The chemical problem at this site is an extended strand whose backbone amides and carbonyls need hydrogen-bond partners, while its mix of polar and nonpolar side chains needs suitable neighbors. The strand lies near the N-terminus of a RiboL-PSP-HEPN domain-containing protein from Bacillota, and the binder is a 64-residue miniprotein. All structures and effects on binding described here come from computation, not experiment.

Target sequence: MEDNSLDCGLTISNMSHELFNDALYYKEQSETFTDFFIQWRYKRSAIISFCASAEAWMSSLIKCNLKDKSISSREQEVLDFINDHNANMPVGYNNVRRKLYNFIPAAITGSTLNWTTNRNVNFERYIVLSNMRNNIVHYATRNGSVIRSNEFSDLLDQAAQIIEDLFNEYDILGSRVKTPSWFKERLSKEI

Starting binder: GIEIDTDYFLMKIKADKDNIKIFVGFKIDISKEEAREVMEILKEIGLQKLPPGLYDITIEIKKR

Co-folded model of the target and the binder:
Amino acid sequence: MEDNSLDCGLTISNMSHELFNDALYYKEQSETFTDFFIQWRYKRSAIISFCASAEAWMSSLIKCNLKDKSISSREQEVLDFINDHNANMPVGYNNVRRKLYNFIPAAITGSTLNWTTNRNVNFERYIVLSNMRNNIVHYATRNGSVIRSNEFSDLLDQAAQIIEDLFNEYDILGSRVKTPSWFKERLSKEI
Amino acid sequence: GIEIDTDYFLMKIKADKDNIKIFVGFKIDISKEEAREVMEILKEIGLQKLPPGLYDITIEIKKR
Repeated sequence: MEDNSLDCGLTISNMSHELFNDALYYKEQSETFTDFFIQWRYKRSAIISFCASAEAWMSSLIKCNLKDKSISSREQEVLDFINDHNANMPVGYNNVRRKLYNFIPAAITGSTLNWTTNRNVNFERYIVLSNMRNNIVHYATRNGSVIRSNEFSDLLDQAAQIIEDLFNEYDILGSRVKTPSWFKERLSKEI
Repeated sequence: GIEIDTDYFLMKIKADKDNIKIFVGFKIDISKEEAREVMEILKEIGLQKLPPGLYDITIEIKKR
């Protein structure tokens, strides 16, 4: 008699969590190798993944805070882009400082923050991290010493904490969705 | 995790605040189409219980 029994699996994963966990894994791998070349392979991968995780959560923050609200045409433009990158990118949305001070706070409270008069140290720490990631993905030959520097390694060592502190600021600002506990993780795990 | 073991299936559910993993081992004859319909229903239920966010979703169906 033929056996037609089936095993089925369903996985639903938050992409920001998965990318954060990937970053932790890459950071751990960089610490296990003695070869300089292999260590930096993993360090670069780690910082890219940390920033990708943060960007995914920024999108989730905007989407969650605008849900079921009467929104402007500009806010709809942002949502359309978050849901489909074939849509036009809103003016300024590729600028990390504008995203942190303008786009996300506007989604939460309806008002932007001013980085000239009310500089936020945790936003600025993330901007430094994001700028270091940009030295990899938008490489120019003068950047070589920066992407293999002590400053890079120090930022990588702090990256998880920088990201946690960043998103806690939006909890304080009044986000409808609270910072997930997985931003507190410091060791990779199976997801 | 939650485990539900019946004459018709074994179901294992592992969930946290932002992630859901469900295994269903069928003990009866069921087509891949019928099994997928069950898994699609579980997906919709799971998404309703998760907060808004960007989720990757995988359904796998294989012969035991």

The binder's third and fourth strands flank the target strand, pairing along its backbone from L6 to S13. The binder's first helix covers target L6, C8, L10 and I12, and the loop before its fourth strand reaches the target's helices. Each round makes replacements in the template, the best binder so far.

Round 1 makes F26R/I30E, and the variant is predicted to bind the target far worse. In the template, binder F26 pairs with the backbone of target L6 and rests against C8, while binder I30 lies against L6. The variant has no reliable docked structure. Two charges in this nonpolar cluster are a plausible cause, though the round cannot separate them.

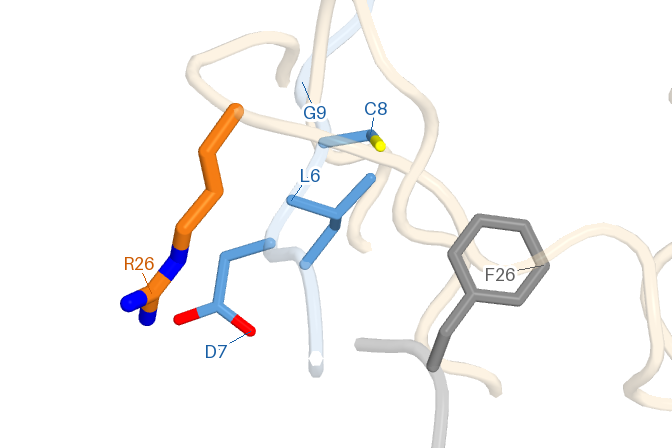
F26R overlaid on the template's pose near target L6, D7, C8 and G9, with the old side chain gray, the new one orange and target residues blue. Each close-up shows one of several predicted models, with close polar atoms joined by dashes; the text follows the consensus of the predictions, so the two can differ.

Round 2 makes I20Y/K21I/I59S, and the predicted affinity trails the template's by a wide margin. Binder I20 pairs with the backbone of target I12, binder K21 contacts target T11 and I191, and binder I59 only grazes target G9 and L10. The variant cannot be placed with confidence, so the contacts do not identify a cause.

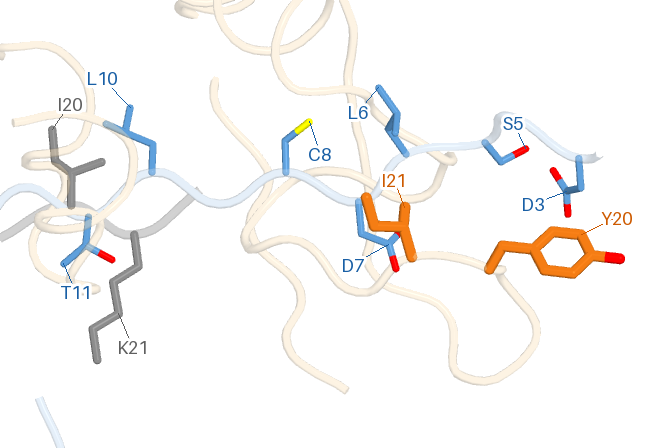
I20Y and K21I overlaid on the template's pose, with target residues including L6, C8, L10 and T11.

Round 3 makes G53I, which is expected to leave the binder better able to bind the target. The loop glycine only brushes target S60, whereas isoleucine lies against target W57. A branched hydrocarbon suits an indole ring, and the added nonpolar contact probably explains the gain. This variant becomes the template.

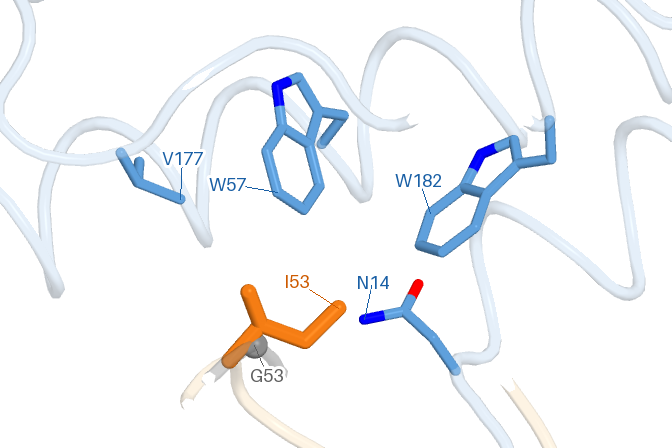
G53I near target N14, W57, V177 and W182, with the earlier binder overlaid on the variant's pose.

Round 4 makes I22Y/F26V/D29T, and the modelled interaction loses much strength against the template. Binder I22 and F26 both pair with the target strand and cover its L10 and C8, respectively, while binder D29 hardly reaches target N4. No dependable complex emerges. Tyrosine may crowd L10, or valine may leave C8 poorly covered.

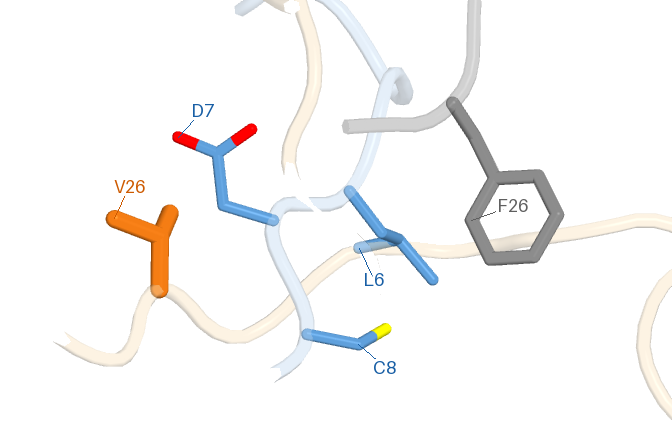
F26V overlaid on the template's pose beside target L6, D7 and C8.

Round 5 makes V24I/L50M/D56N, and predicted recognition of the target is greatly improved. Binder position 24 keeps its backbone pairing with target C8, and position 50 stays against target I12. Binder N56 still pairs with target S13, but trades a hydrogen bond to the M15 backbone for one to target E18. Nearby, binder L54 leaves target K63 and gains M15 and A56.

In the starting design, binder D56 sits close to the like-charged E18, so a neutral amide that can donate a hydrogen bond is an attractive explanation. The round does not isolate it, and all three replacements enter the template.

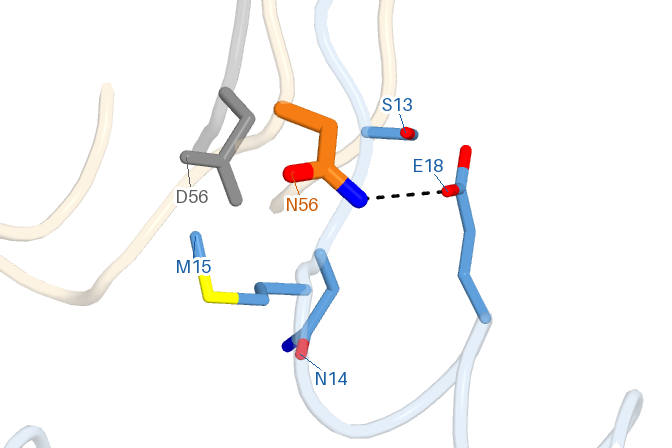
D56N beside target S13, N14, M15 and E18.

Round 6 makes I24V/I30V, and the variant is predicted to bind about as well as the template. Binder V24 preserves the backbone pairing with target C8, while the shorter V30 almost loses touch with target L6. Neither extra methylene seems important here, and the template is retained.

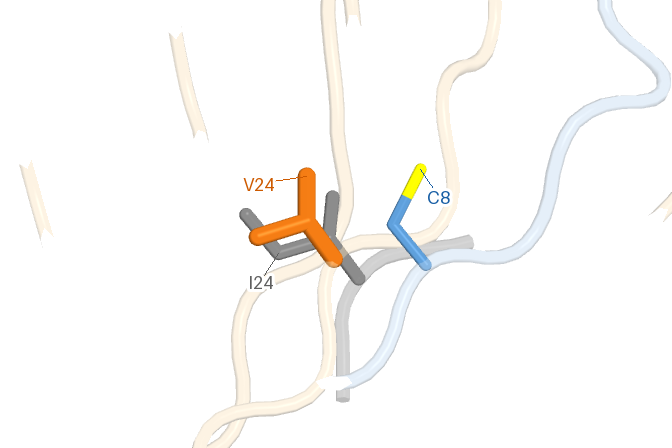
I24V beside target C8.

Round 7 makes K21R/I53N, and the computed affinity trails the template's. Binder position 21 gives up its contact with target T11 and hydrogen-bonds to the backbone of target I191. Binder I53 lies against target N14, W57 and S60, but asparagine keeps only S60, to which it hydrogen-bonds. Binder N56 also loses its packing against target E18. Uncovering W57 would fit the lesson of round 3, although K21R may contribute.

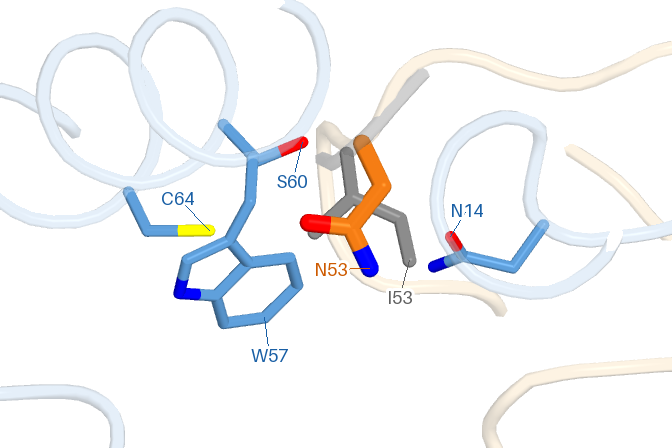
I53N among target N14, W57, S60 and C64.

Round 8 makes I20V/M50L, which is expected to leave the binder about as able to bind. Both positions keep their hold on target I12, through the backbone at 20 and the side chain at 50. These similar nonpolar residues appear interchangeable, and the template stands. Together with round 6, this points to D56N as the likely source of the gain in round 5.

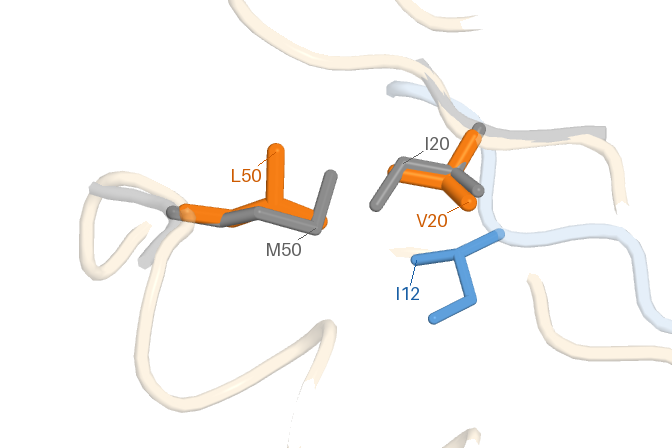
I20V and M50L around target I12.

Round 9 makes K43Q/L47F/K62A, and the modelled interaction is far weaker than the template's. Binder Q43 still lies against target L10, F47 against I12, and A62 still pairs with the backbone of D7. Binder D18 even gains a hydrogen bond to target W182, so the contacts do not explain the loss. A poorly fitting ring at 47, or the removal of two positive charges near an acidic target segment, could be responsible.

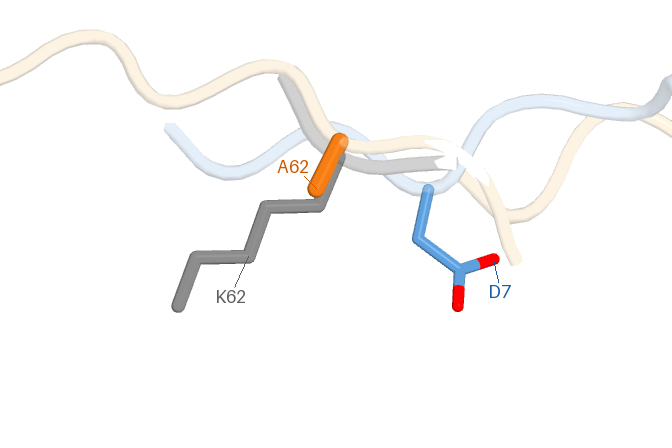
K62A beside target D7.

Round 10 makes I20N/D29P/L54Q, and predicted recognition is much poorer than in the template. Binder L54 pairs with the backbone of target M15, nestles against M15, A56 and S59, and makes a backbone hydrogen bond to S60. Binder I20 pairs with target I12, while binder D29 is peripheral. The variant's placement is uncertain. Amides may be poor substitutes for the two hydrocarbons, and proline may distort its loop.

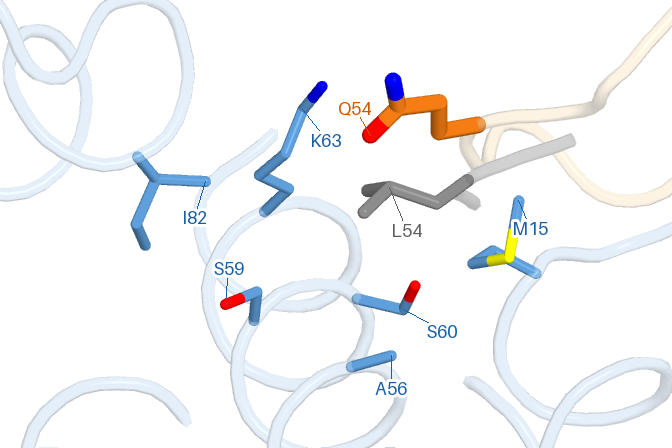
L54Q among target M15, A56, S59, S60, K63 and I82.

Round 11 makes I24W/A35M/Y55I, and the variant is predicted to bind far worse. In the template, binder I24 pairs with target C8, binder A35 just reaches target L6 and C8, and binder Y55 covers target I12 and S13. No trustworthy arrangement is found for the variant. Two larger side chains may overfill the space near C8, and losing the tyrosine ring may also cost.

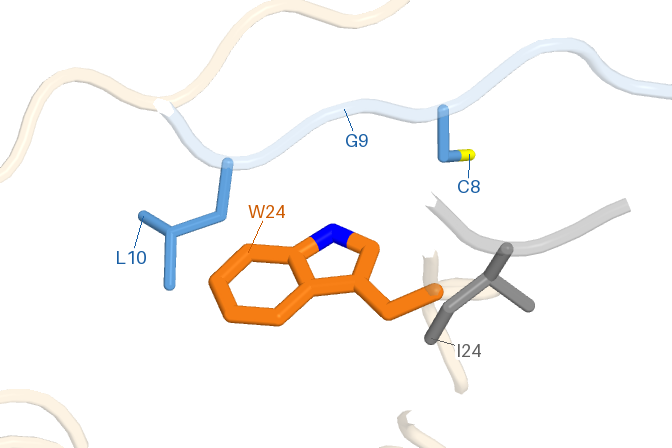
I24W beside target C8, G9 and L10.

Round 12 makes F23W/K63Q/R64K, and the computed affinity roughly equals the template's. Binder W23 rests on target D7 as phenylalanine does, and position 63 remains marginal. Binder K64 loses a hydrogen bond to the target L6 backbone but keeps the pairing with S5 and the salt bridge to D7. Either cation seems adequate there, and the template is unchanged.

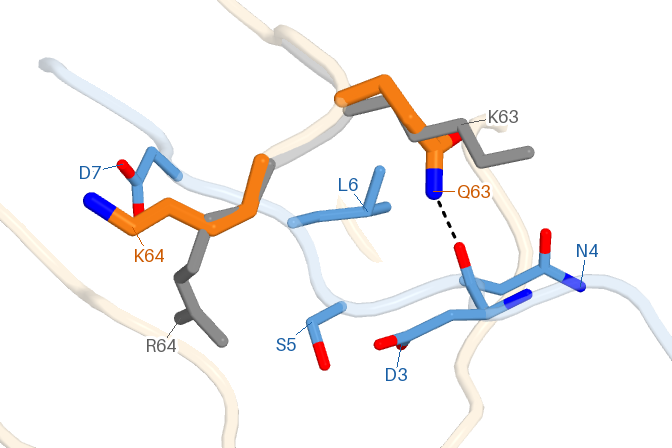
R64K and K63Q along target D3, N4, S5, L6 and D7.

Round 13 makes G46S/M50L, which is expected to leave the binder better able to bind the target. Binder G46 has no lasting target contact, whereas serine lightly touches target L10 and I12. Binder L50 covers I12 as methionine does, and binder D18 loses a backbone hydrogen bond to target N14.

Since M50L is part of a neutral pair in round 8, G46S is the likelier contributor. Serine may fill a small gap or steady the helix, though such light contacts settle little. Both replacements enter the template.

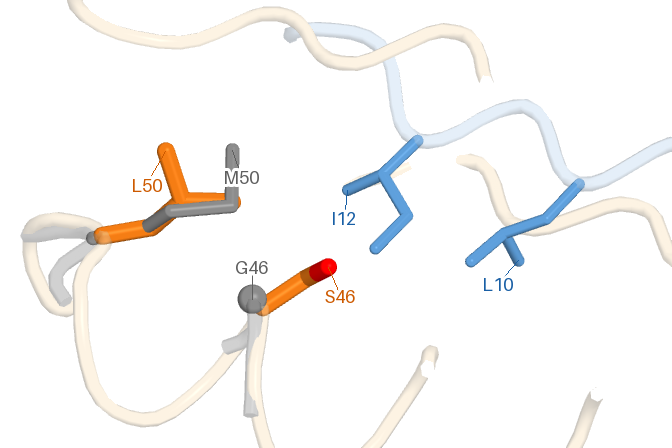
M50L and G46S near target L10 and I12.

Round 14 makes D18G/P52F/Y55R, and the modelled interaction loses much of the template's strength. Glycine at binder position 18 forfeits the hydrogen bond and packing with target N14. Binder F52 moves to target K63 from the proline's place on C64 and K67, and binder R55 keeps target I12 but loses S13. Binder I53 also loses N14. This end of the interface appears to loosen, with no single replacement identifiable as the cause.

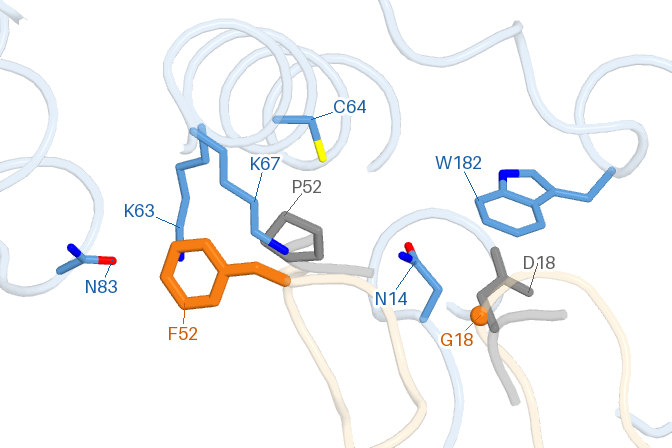
P52F and D18G with target N14, K63, C64, K67, N83 and W182.

Round 15 makes I24V/I61V, and predicted recognition is about equal to the template's. Binder V24 again pairs with target C8, while binder V61 keeps C8 and lets go of target L6. As in round 6, a small trim around L6 appears tolerable. The template stays.

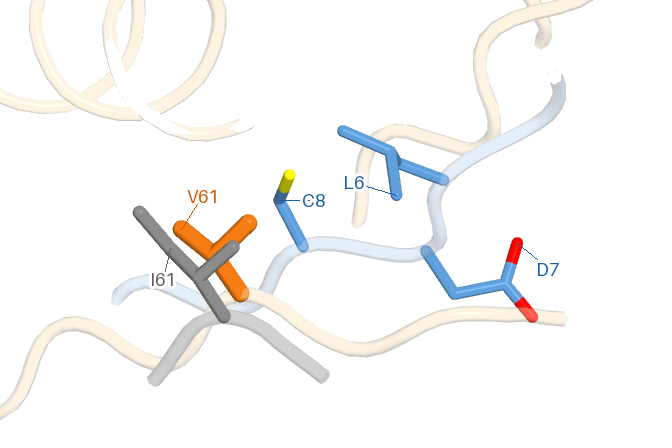
I61V beside target L6, D7 and C8.

Round 16 makes F26R, and the variant is predicted to bind far worse. The binder loses the ring that covers target C8 beside the backbone pairing with L6, and no convincing complex forms. This replacement is therefore damaging without the I30E of round 1, probably because a charged guanidinium suits that nonpolar surface poorly.

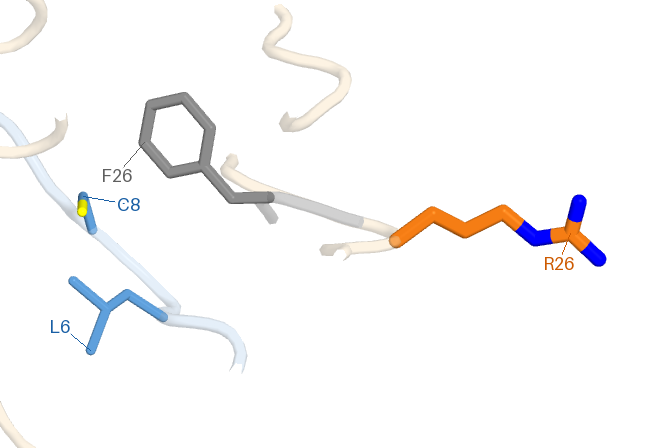
F26R overlaid on the template's pose beside target L6 and C8.

Round 17 makes L47H/E60Y, and the computed affinity falls far below the template's. Binder L47 sits against target I12, which histidine scarcely reaches. Binder Y60 keeps the backbone pairing with target G9 and adds contact with C8 and G9, while binder K21 loses target T11 and binder I53 loses target N14. Both variants that replace L47 fare badly, suggesting that its aliphatic shape matters, but neither tests it alone.

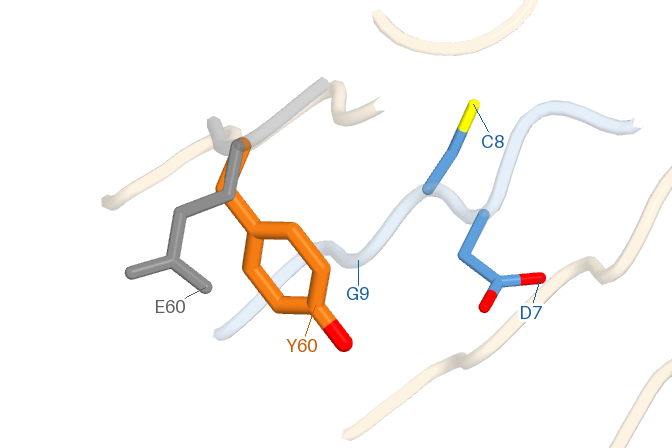
E60Y beside target D7, C8 and G9.

The best design overall comes from round 13. It carries V24I/G46S/G53I/D56N, with leucine restored at position 50. Its modelled interface is confident, and it is predicted to bind far better than the starting binder.

Final binder: GIEIDTDYFLMKIKADKDNIKIFIGFKIDISKEEAREVMEILKEISLQKLPPILYNITIEIKKR

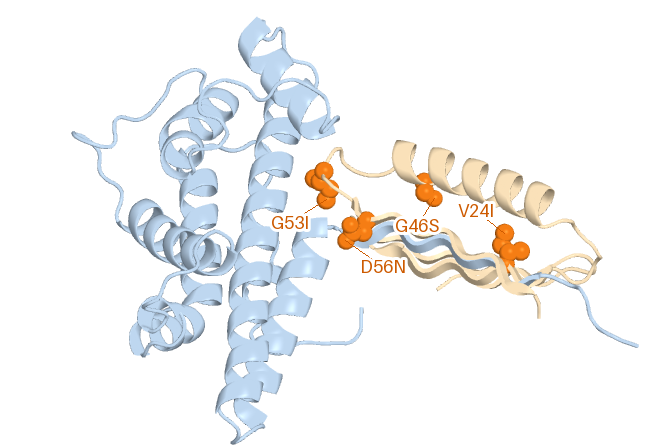
The final complex, with the target pale blue, the binder pale orange and side chains that differ from the start as orange spheres.

For this target, the predictions favor a binder that pairs with both edges of the exposed strand, through binder positions 20 to 26 and 54 to 64, and covers target C8, L10 and I12 with well-fitted nonpolar groups. The clearest preferences are phenylalanine at binder position 26 and isoleucine at 53, against target W57. Replacements tested only in combination also support a neutral hydrogen-bond donor at binder 56 facing target E18, serine at 46 and leucine at 47. Binder I22, L54 and Y55 are sensible to keep, as are D18 against target N14 and P52 against target C64.

The predictions allow valine or isoleucine at binder positions 20, 24, 30 and 61, leucine or methionine at 50, either phenylalanine or tryptophan at 23, and arginine or lysine at 64 opposite target D7. They argue most directly against arginine at 26. More tentatively, they disfavor bulky rings at 20, 22, 24 and 47, polar amides at 20, 53 and 54, and an acid facing target E18.